# Mutations in a minibinder designed against endoribonuclease YbeY

The target is endoribonuclease YbeY from Pseudomonadota: MLRSFQRWLEAIPALRRRKGMSEINILIVDGKSGRDYNRRFRARDYATNVLSFPYEPVAGEASGLLGDLVICAPVVAREAREQGKDPRDHYAHLAIHGALHLLGHDHEDDAEAERMEALERRILAGFGIADPYRGAEG

The starting minibinder is: MSREEAERAFERFRRRFVRLGDRIPPGAPELKFVLLDGRGFEVEAETLRRDPERVREEFVRRLR

Predicted complex (target, then binder):
């Protein structure tokens, strides 16, 4: 799994250009921790598959750390089954999605969402992974 | 990277894990450190908690 995360994240153009000066921490958690976290951290009713925690550098700090991704493995497995997808492809999408959030991308309005989704589709297509946003329309 | 750079990277990695503990419920997460130059390190959270000096030594050796 580590090599897969590296390959997926390195395909993000903004990170590719940084020549390895960027760091990302990834936490893979179980369902109990994932449910407790969703309840405690966000008042929303979702069982989140990936959460992003941006790192805010202190002035003058020379750190390449972008932040952390928390991925709930049982949620990923369930969603992949429900969507008829290879779980590995689902991990790729969620890792890229989470990393784009760490880079400041957002999807709070339609224009931002469209730009972010288009970038995700392009990166995933480079790995032969089906469009995660069009597969649902079938 | 130099030994000193790898040790600083481990310190950042460990500090983030500790700080996230206030936001991540108790459990045994698998932690992955990803450098976007093809290097990385993975460890179970319980191993890092139980034997941080051994984890630091292996982290530094692998990333040097």
């Amino acid at each position: 799994m580590l090599r897969s995360f590296q390959r997926w994240l390195e395909a993000i153009p903004a990170l590719r250009r940084r020549k390895g000066m960027s760091e990302i921490n990834i936490l893979i958690v179980d369902g109990k921790s994932g449910r407790d976290y969703n309840r405690r951290f966000r008042a929303r009713d979702y069982a989140t598959n990936v959460l992003s925690f941006p790192y805010e550098p202190v002035a003058g700090e020379a750190s390449g750390l972008l932040g952390d991704l928390v991925i709930c493995a049982p949620v990923v497995a369930r969603e992949a089954r429900e969507q008829g997808k290879d779980p590995r492809d689902h991990y790729a999408h969620l890792a890229i999605h989470g990393a784009l959030h760490l880079l400041g991308h957002d999807h709070e309005d339609d224009a931002e969402a469209e730009r972010m989704e288009a970038l995700e589709r392009r990166i995933l297509a480079g790995f032969g992974i089906a469009d995660p946003y069009r597969g649902a329309e079938g | 990277m130099s030994r000193e750079e790898a040790e600083r990277a481990f310190e950042r990695f460990r500090r983030r894990f500790v700080r996230l503990g206030d936001r991540i419920p108790p459990g045994a997460p698998e932690l992955k450190f990803v450098l976007l130059d093809g290097r990385g390190f993975e460890v179970e959270a319980e191993t890092l908690r139980r034997d941080p000096e051994r984890v630091r030594e292996e982290f530094v050796r692998r990333l040097r």

All structures and effects described here are predictions from models, untested by experiment.

1. With A9G, P25R, E30Y and K32R, the binder's computed binding is essentially unchanged. Binder R32 forms a salt bridge with target E23, whereas the lysine lay against target L2, F5 and I28 and paired its backbone with I26. Binder Y30 trades a backbone hydrogen bond to target I28 for contact with N25 and L27. Binder R25 pairs with target D30 but approaches the like charge of target K32, and binder G9 makes no lasting contact. Gains and losses may cancel, and the starting design stays.

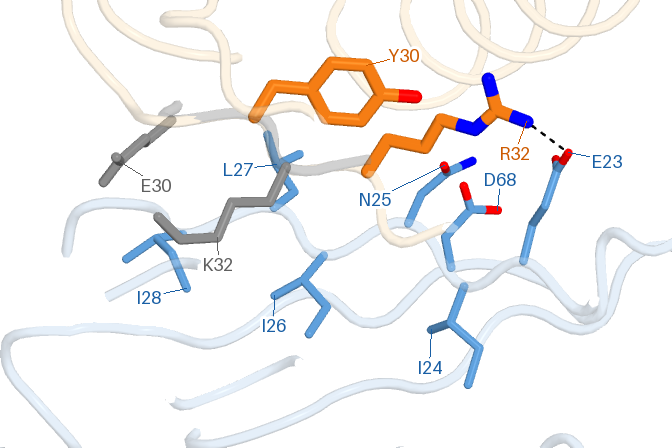
K32R and E30Y near target E23, N25, L27 and I28, with old side chains in gray, new ones in orange and target residues in blue. Throughout, dashed lines are the polar contacts of just the one model drawn; the text follows the consensus of the predictions, so the two can differ.

2. The variant carrying F13Y, L20D, F33L and E42N is predicted to bind far worse. No reliable complex emerges, so only the old contacts offer clues. Binder L20 lay against target F53 and D68, where an aspartate would bring charge to an aromatic ring and face another acid. That is a plausible cause, though the other mutations may contribute.

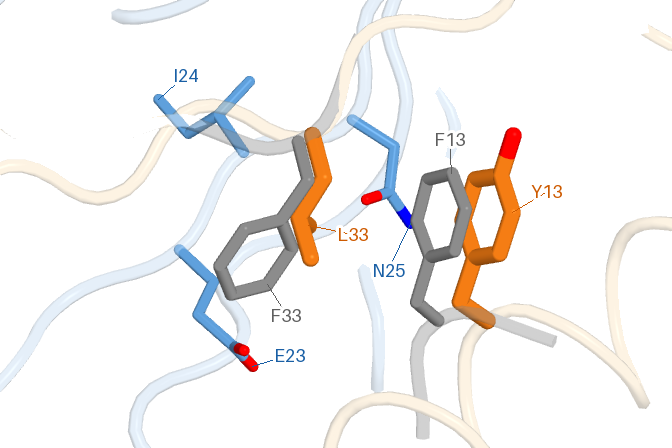
F33L and F13Y beside target E23, I24 and N25.

3. Together, F13L, R16H, L31M and E42K are computed to be strongly unfavorable, leaving the binder's placement uncertain. Binder R16 had formed a salt bridge with target D68 and a hydrogen bond to the backbone of F53. The shorter, mostly neutral histidine is unlikely to reproduce these, but its effect cannot be separated from the rest.

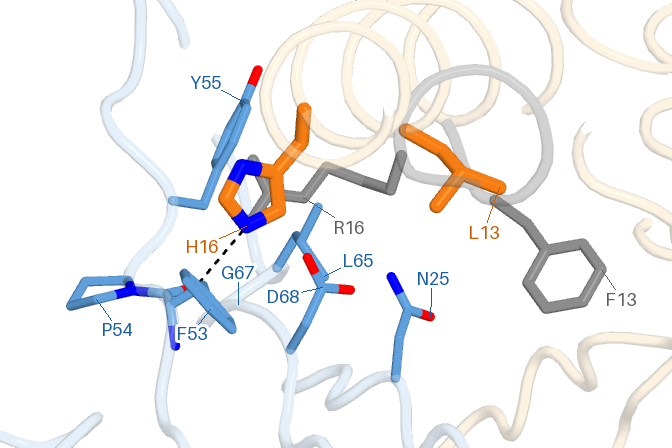
R16H and F13L with target N25, F53, Y55 and D68.

4. Combining R16L, R23F, E30S and V34T sends computed binding sharply down, again without a dependable structure. The set removes the binder's R16 salt bridge to target D68, replaces the arginine lying along target Y37, F41 and F53, and puts a polar group at binder position 34, beside target Q6 and I26. Which change matters most is unresolved.

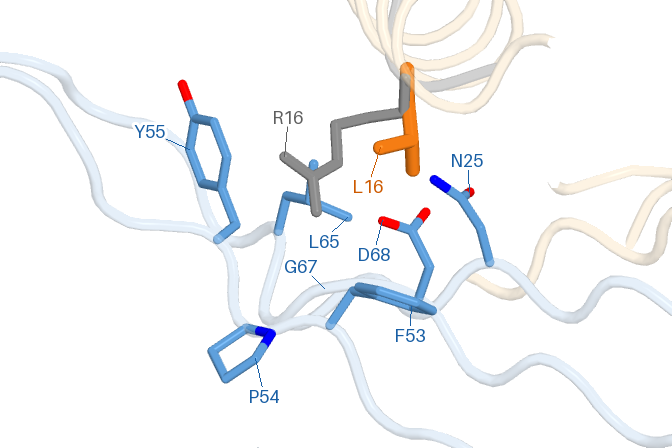
R16L near target F53, Y55 and D68, with the variant overlaid on the earlier pose.

5. The variant with R16L, L20F, E30L and L31F is expected to be a stronger binder. The pose shifts. Binder L16 gives up the salt bridge and rests against target L27 and D68, while F20 reaches target L27, F41, F53 and V70. Binder L30 now covers target L27, and F31 takes over from K32 the contacts with target L2, F5 and I28 and the backbone pairing with I26. Burying these nonpolar surfaces probably outweighs the lost charge pair. R16L also appeared in variant 4, so its company evidently matters. All four mutations are carried forward.

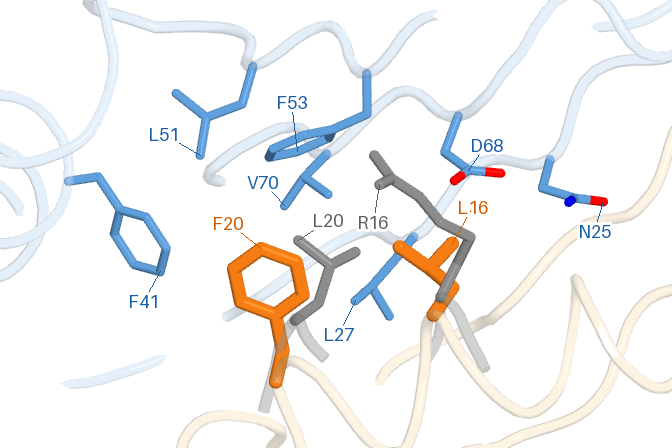
R16L and L20F among target L27, F41, F53, D68 and V70, with the old binder overlaid on the new pose.

6. K32E alone scores below the best design so far. In the shifted pose, binder K32 forms a salt bridge with target E23. Glutamate loses it and only brushes the target, and the backbone bond between binder P29 and target I28 also disappears. Repulsion between the two acids is a likely explanation, and the lysine stays.

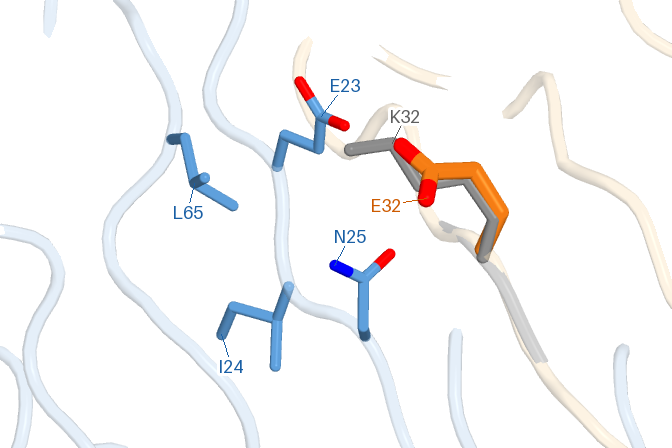
K32E beside target E23, I24 and N25.

7. P29V is computed to be favorable and is carried forward. Like the proline, binder V29 makes a backbone hydrogen bond with target I28, although it has less contact with that residue otherwise. Binder A28 newly meets target V29, and binder R12 gains a hydrogen bond to target S63. Valine favors extended backbone and may suit the start of this strand better than proline does.

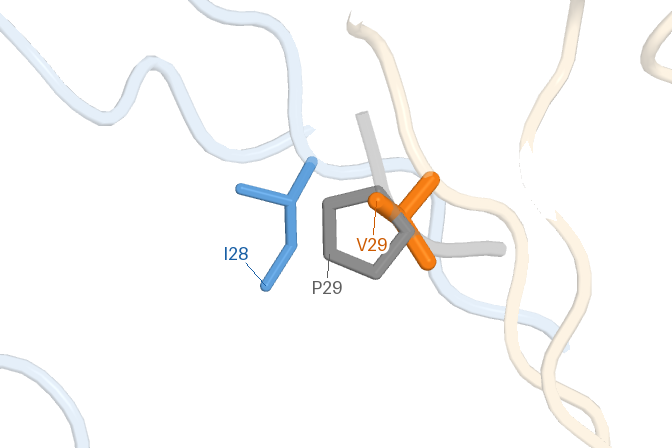
P29V next to target I28.

8. With L16K and G38Y, the binder is predicted to bind much worse. Binder K16 adds a salt bridge to target D68, and Y38 lies against target E10 with a backbone hydrogen bond to Q6, where the glycine hardly made contact. However, binder R12 loses target Y55, S63 and L65. The new interactions may come at the cost of seating the helix well, though neither mutation is isolated.

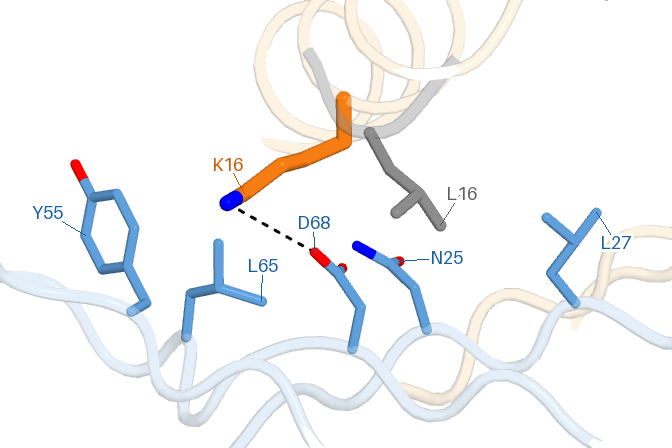
L16K near target L27, Y55, L65 and D68.

9. F41I on its own makes computed binding fall steeply. Both side chains only graze target L2, and the interface loses little beyond the contact of binder A28 with target V29. The contacts do not explain so large a drop. Binder F41, on the second strand, may support the binder's own fold, and it is retained.

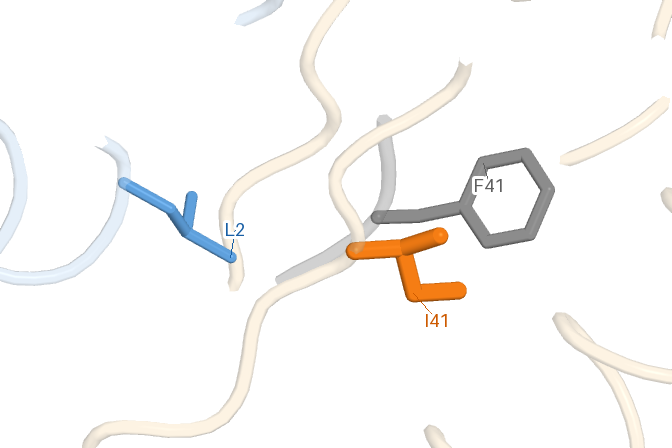
F41I near target L2.

10. The set R23E, V29R, K32Y and L36A is expected to give a weaker binder. Binder A36 loses the leucine's contacts with target E10, L15 and R16, and binder E23 lacks the arginine's hydrogen bond to the backbone of target R40. Binder Y32 replaces the salt bridge to target E23 with a hydrogen bond, while binder R29 preserves the backbone pairing with target I28. Uncovering the surface beneath binder position 36 is one plausible cost.

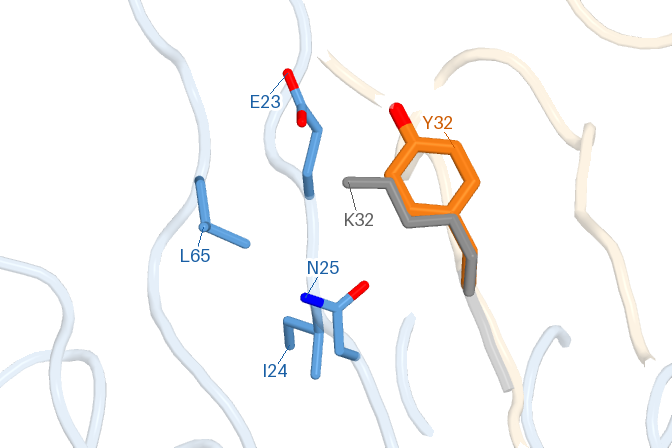
K32Y with target E23, I24, N25 and L65.

11. The pair L16N and K32Y scores far below the best design so far. Binder N16 hydrogen-bonds to target D68, against which the leucine simply rested, and binder Y32 again hydrogen-bonds to target E23. As in variant 8, binder R12 loses target Y55 and S63. In both variants, a new polar bond at position 16 accompanies poorer contact one helical turn away.

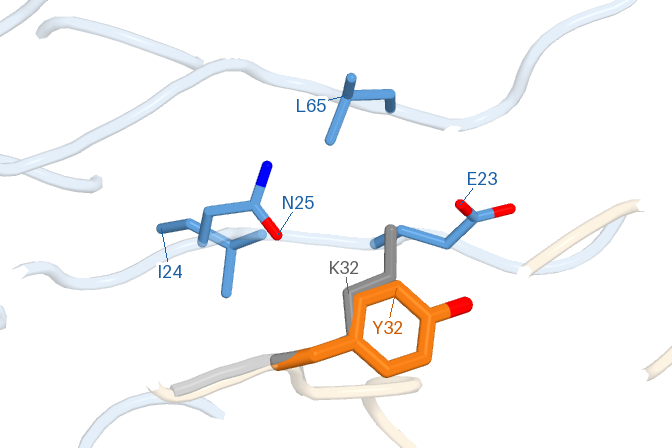
K32Y facing target E23, near I24 and N25.

12. F33M leaves predicted binding about level and is not adopted. Binder M33 meets the same target residues as the phenylalanine, L2, F5, Q6, L9 and I26, and keeps the backbone pairing with I24. This largely hydrophobic site appears to accept a flexible nonpolar chain as readily as a ring.

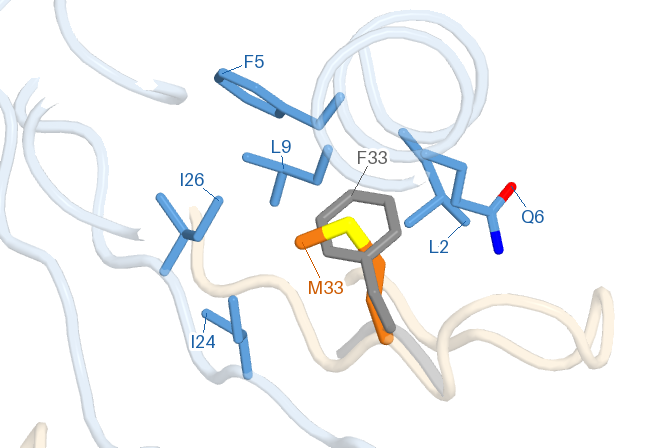
F33M against target L2, F5, Q6, L9, I24 and I26.

13. K32Y by itself is computed to be roughly neutral, so the lysine stays. The binder's tyrosine lies against target E23 and hydrogen-bonds to it, apparently making up for the salt bridge. Taken with K32E, this suggests that the position welcomes a hydrogen-bond donor, charged or not. It also points to L16N as the likely liability in variant 11.

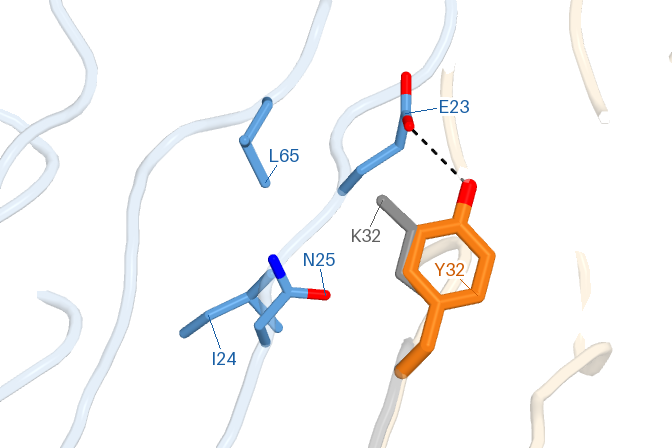
K32Y alongside target E23, I24, N25 and L65.

14. Combining L30E, K32Y and F33M is predicted to weaken binding greatly, and no trustworthy arrangement is found. The latter two were each tolerated alone, so suspicion falls on L30E, which replaces the leucine covering target L27 with an acid. The starting binder also had E30, but in a different pose. An unfavorable interplay among the mutations remains possible.

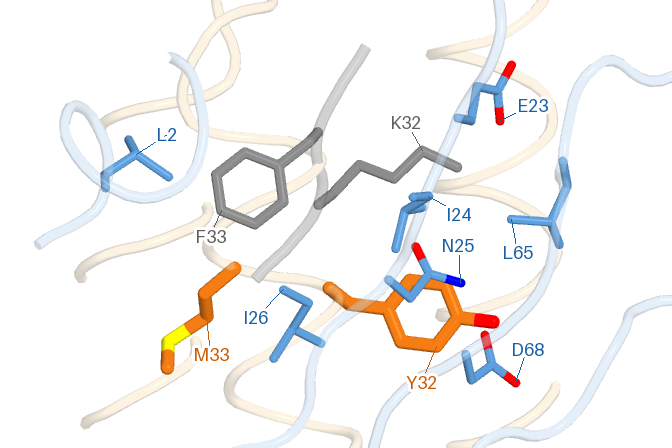
F33M and K32Y near target L2, E23, I24 and I26, with the variant overlaid on the earlier pose.

15. R12T, F13G, V34L and E42A together are computed to be highly unfavorable. Binder T12 retains none of the arginine's interactions: a salt bridge to target E61, a hydrogen bond to S63 and contact with Y55 and L65. Binder G13 loses only a marginal contact, but glycine can destabilize a helix. Binder L34 meets target M21 and E23 without the former backbone bond to Q6, and binder A42 remains peripheral. A less securely anchored helix could explain the result.

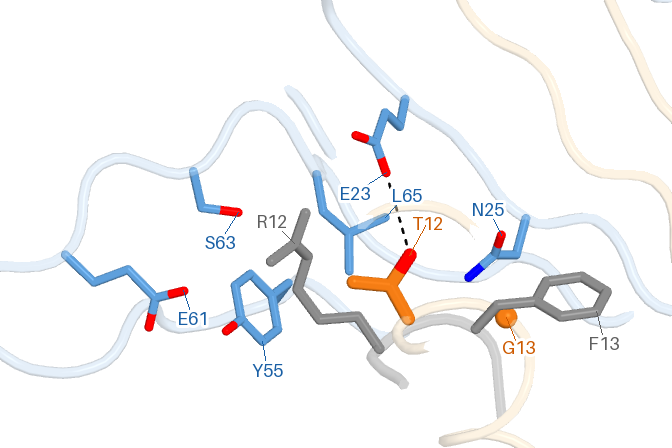
R12T and F13G near target N25, Y55, E61, S63 and L65.

16. Computed binding goes down with L16A, R23F, L36Y and D37F. Binder A16 scarcely reaches target D68, and Y36 touches target G20 in place of E10, L15 and R16. Binder F23 lies along target Y37 and R40, while F37 meets target M21, as the aspartate did. The added rings seem not to compensate for the two lost leucines, although individual effects are unknown.

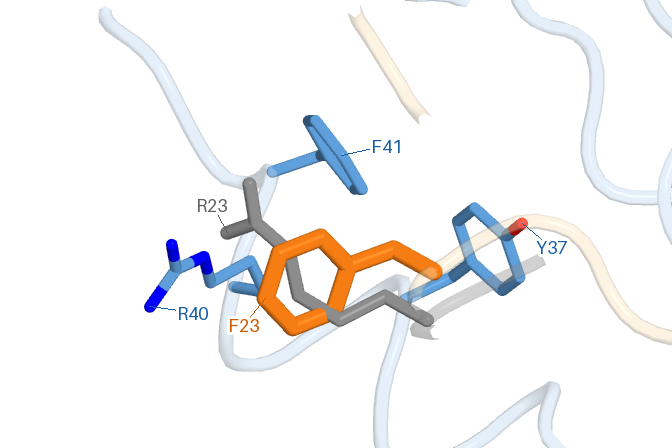
R23F beside target Y37, R40 and F41.

17. The variant with A9R and V34I scores above the best design so far, and both mutations are kept. Binder R9 spans a gap that alanine could hardly cross, forming a salt bridge with target E23. Binder I34 preserves the valine's contacts with target M21 and Q6. Binder R12 and R15 also gain hydrogen bonds, to target N25 and the backbone of F53 respectively. The new charge pair is an appealing explanation, but it is not tested alone.

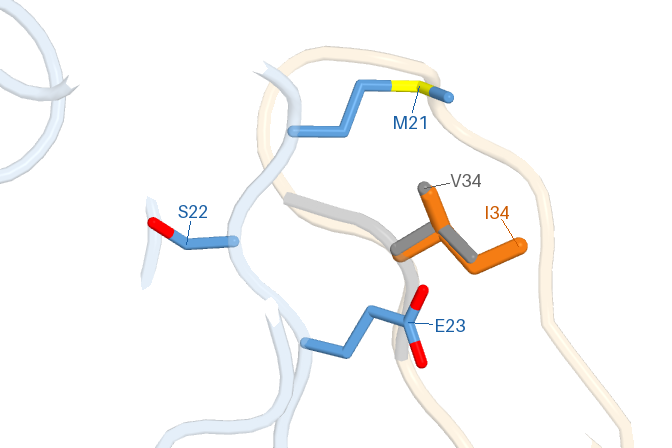
V34I next to target M21, S22 and E23.

18. With R23E, K32Y and F33M, the binder is predicted to bind better, and all three are kept. Binder E23 forms a salt bridge with target R40 and a backbone hydrogen bond to Y37. Binder Y32 hydrogen-bonds to target E23 in place of the lysine's salt bridge, and M33 occupies much the same site as the phenylalanine. Those two were individually neutral earlier, which hints at a benefit from R23E. Yet R23E made no such bridge in variant 10, so any benefit probably depends on context.

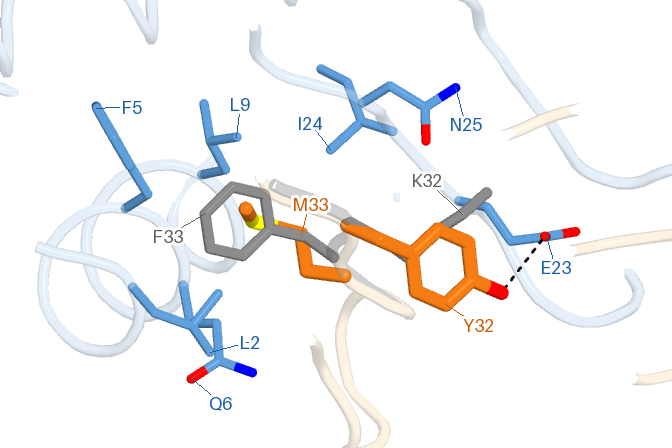
F33M and K32Y with target L2, F5, Q6, L9, E23 and I24.

Variant 18 is the best design overall, with a confidently modelled interface and far better predicted binding than the start. Its sequence is: MSREEAERRFERFRRLFVRFGDEIPPGAVLFYMILLDGRGFEVEAETLRRDPERVREEFVRRLR

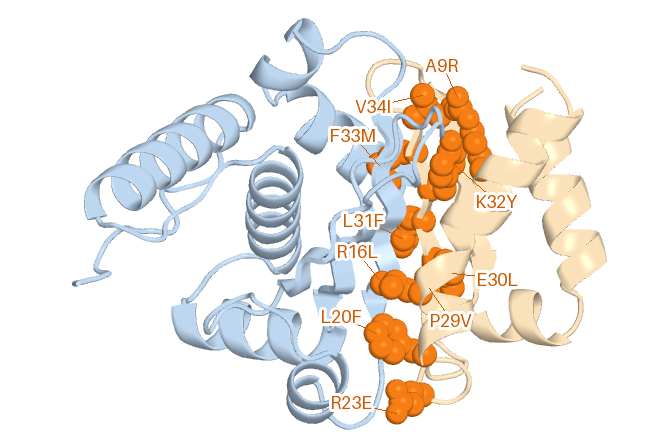
The final complex, with the target in pale blue, the binder in pale orange and side chains that differ from the start as orange spheres.

The predictions favor a binder strand that pairs along the target's edge, with binder positions 29, 31, 33 and 35 bonding to the backbones of target I28, I26, I24 and S22. Valine is preferred to proline at 29. Large nonpolar side chains suit the adjoining surface: phenylalanine at 31 and methionine or phenylalanine at 33 against target L2, F5 and I26, and leucines at 35 and 36 around target L15. On the strand's other face, leucine at 30 covers target L27.

Along the binder's helix, the predictions favor leucine at 16 and phenylalanine at 20 against target F53, with complementary charges nearby. Arginines at 9, 12 and 15 meet target E23, E61 and D68, respectively. Beyond the helix, glutamate at binder position 23 pairs with target R40, and tyrosine or lysine at 32 suits target E23.

The clearest changes to avoid are an acid at binder position 32 and isoleucine in place of binder F41. Combined mutations also argue, less directly, against an acid at 30, polar replacements for the leucine at 16, and the loss of binder R12 or L36.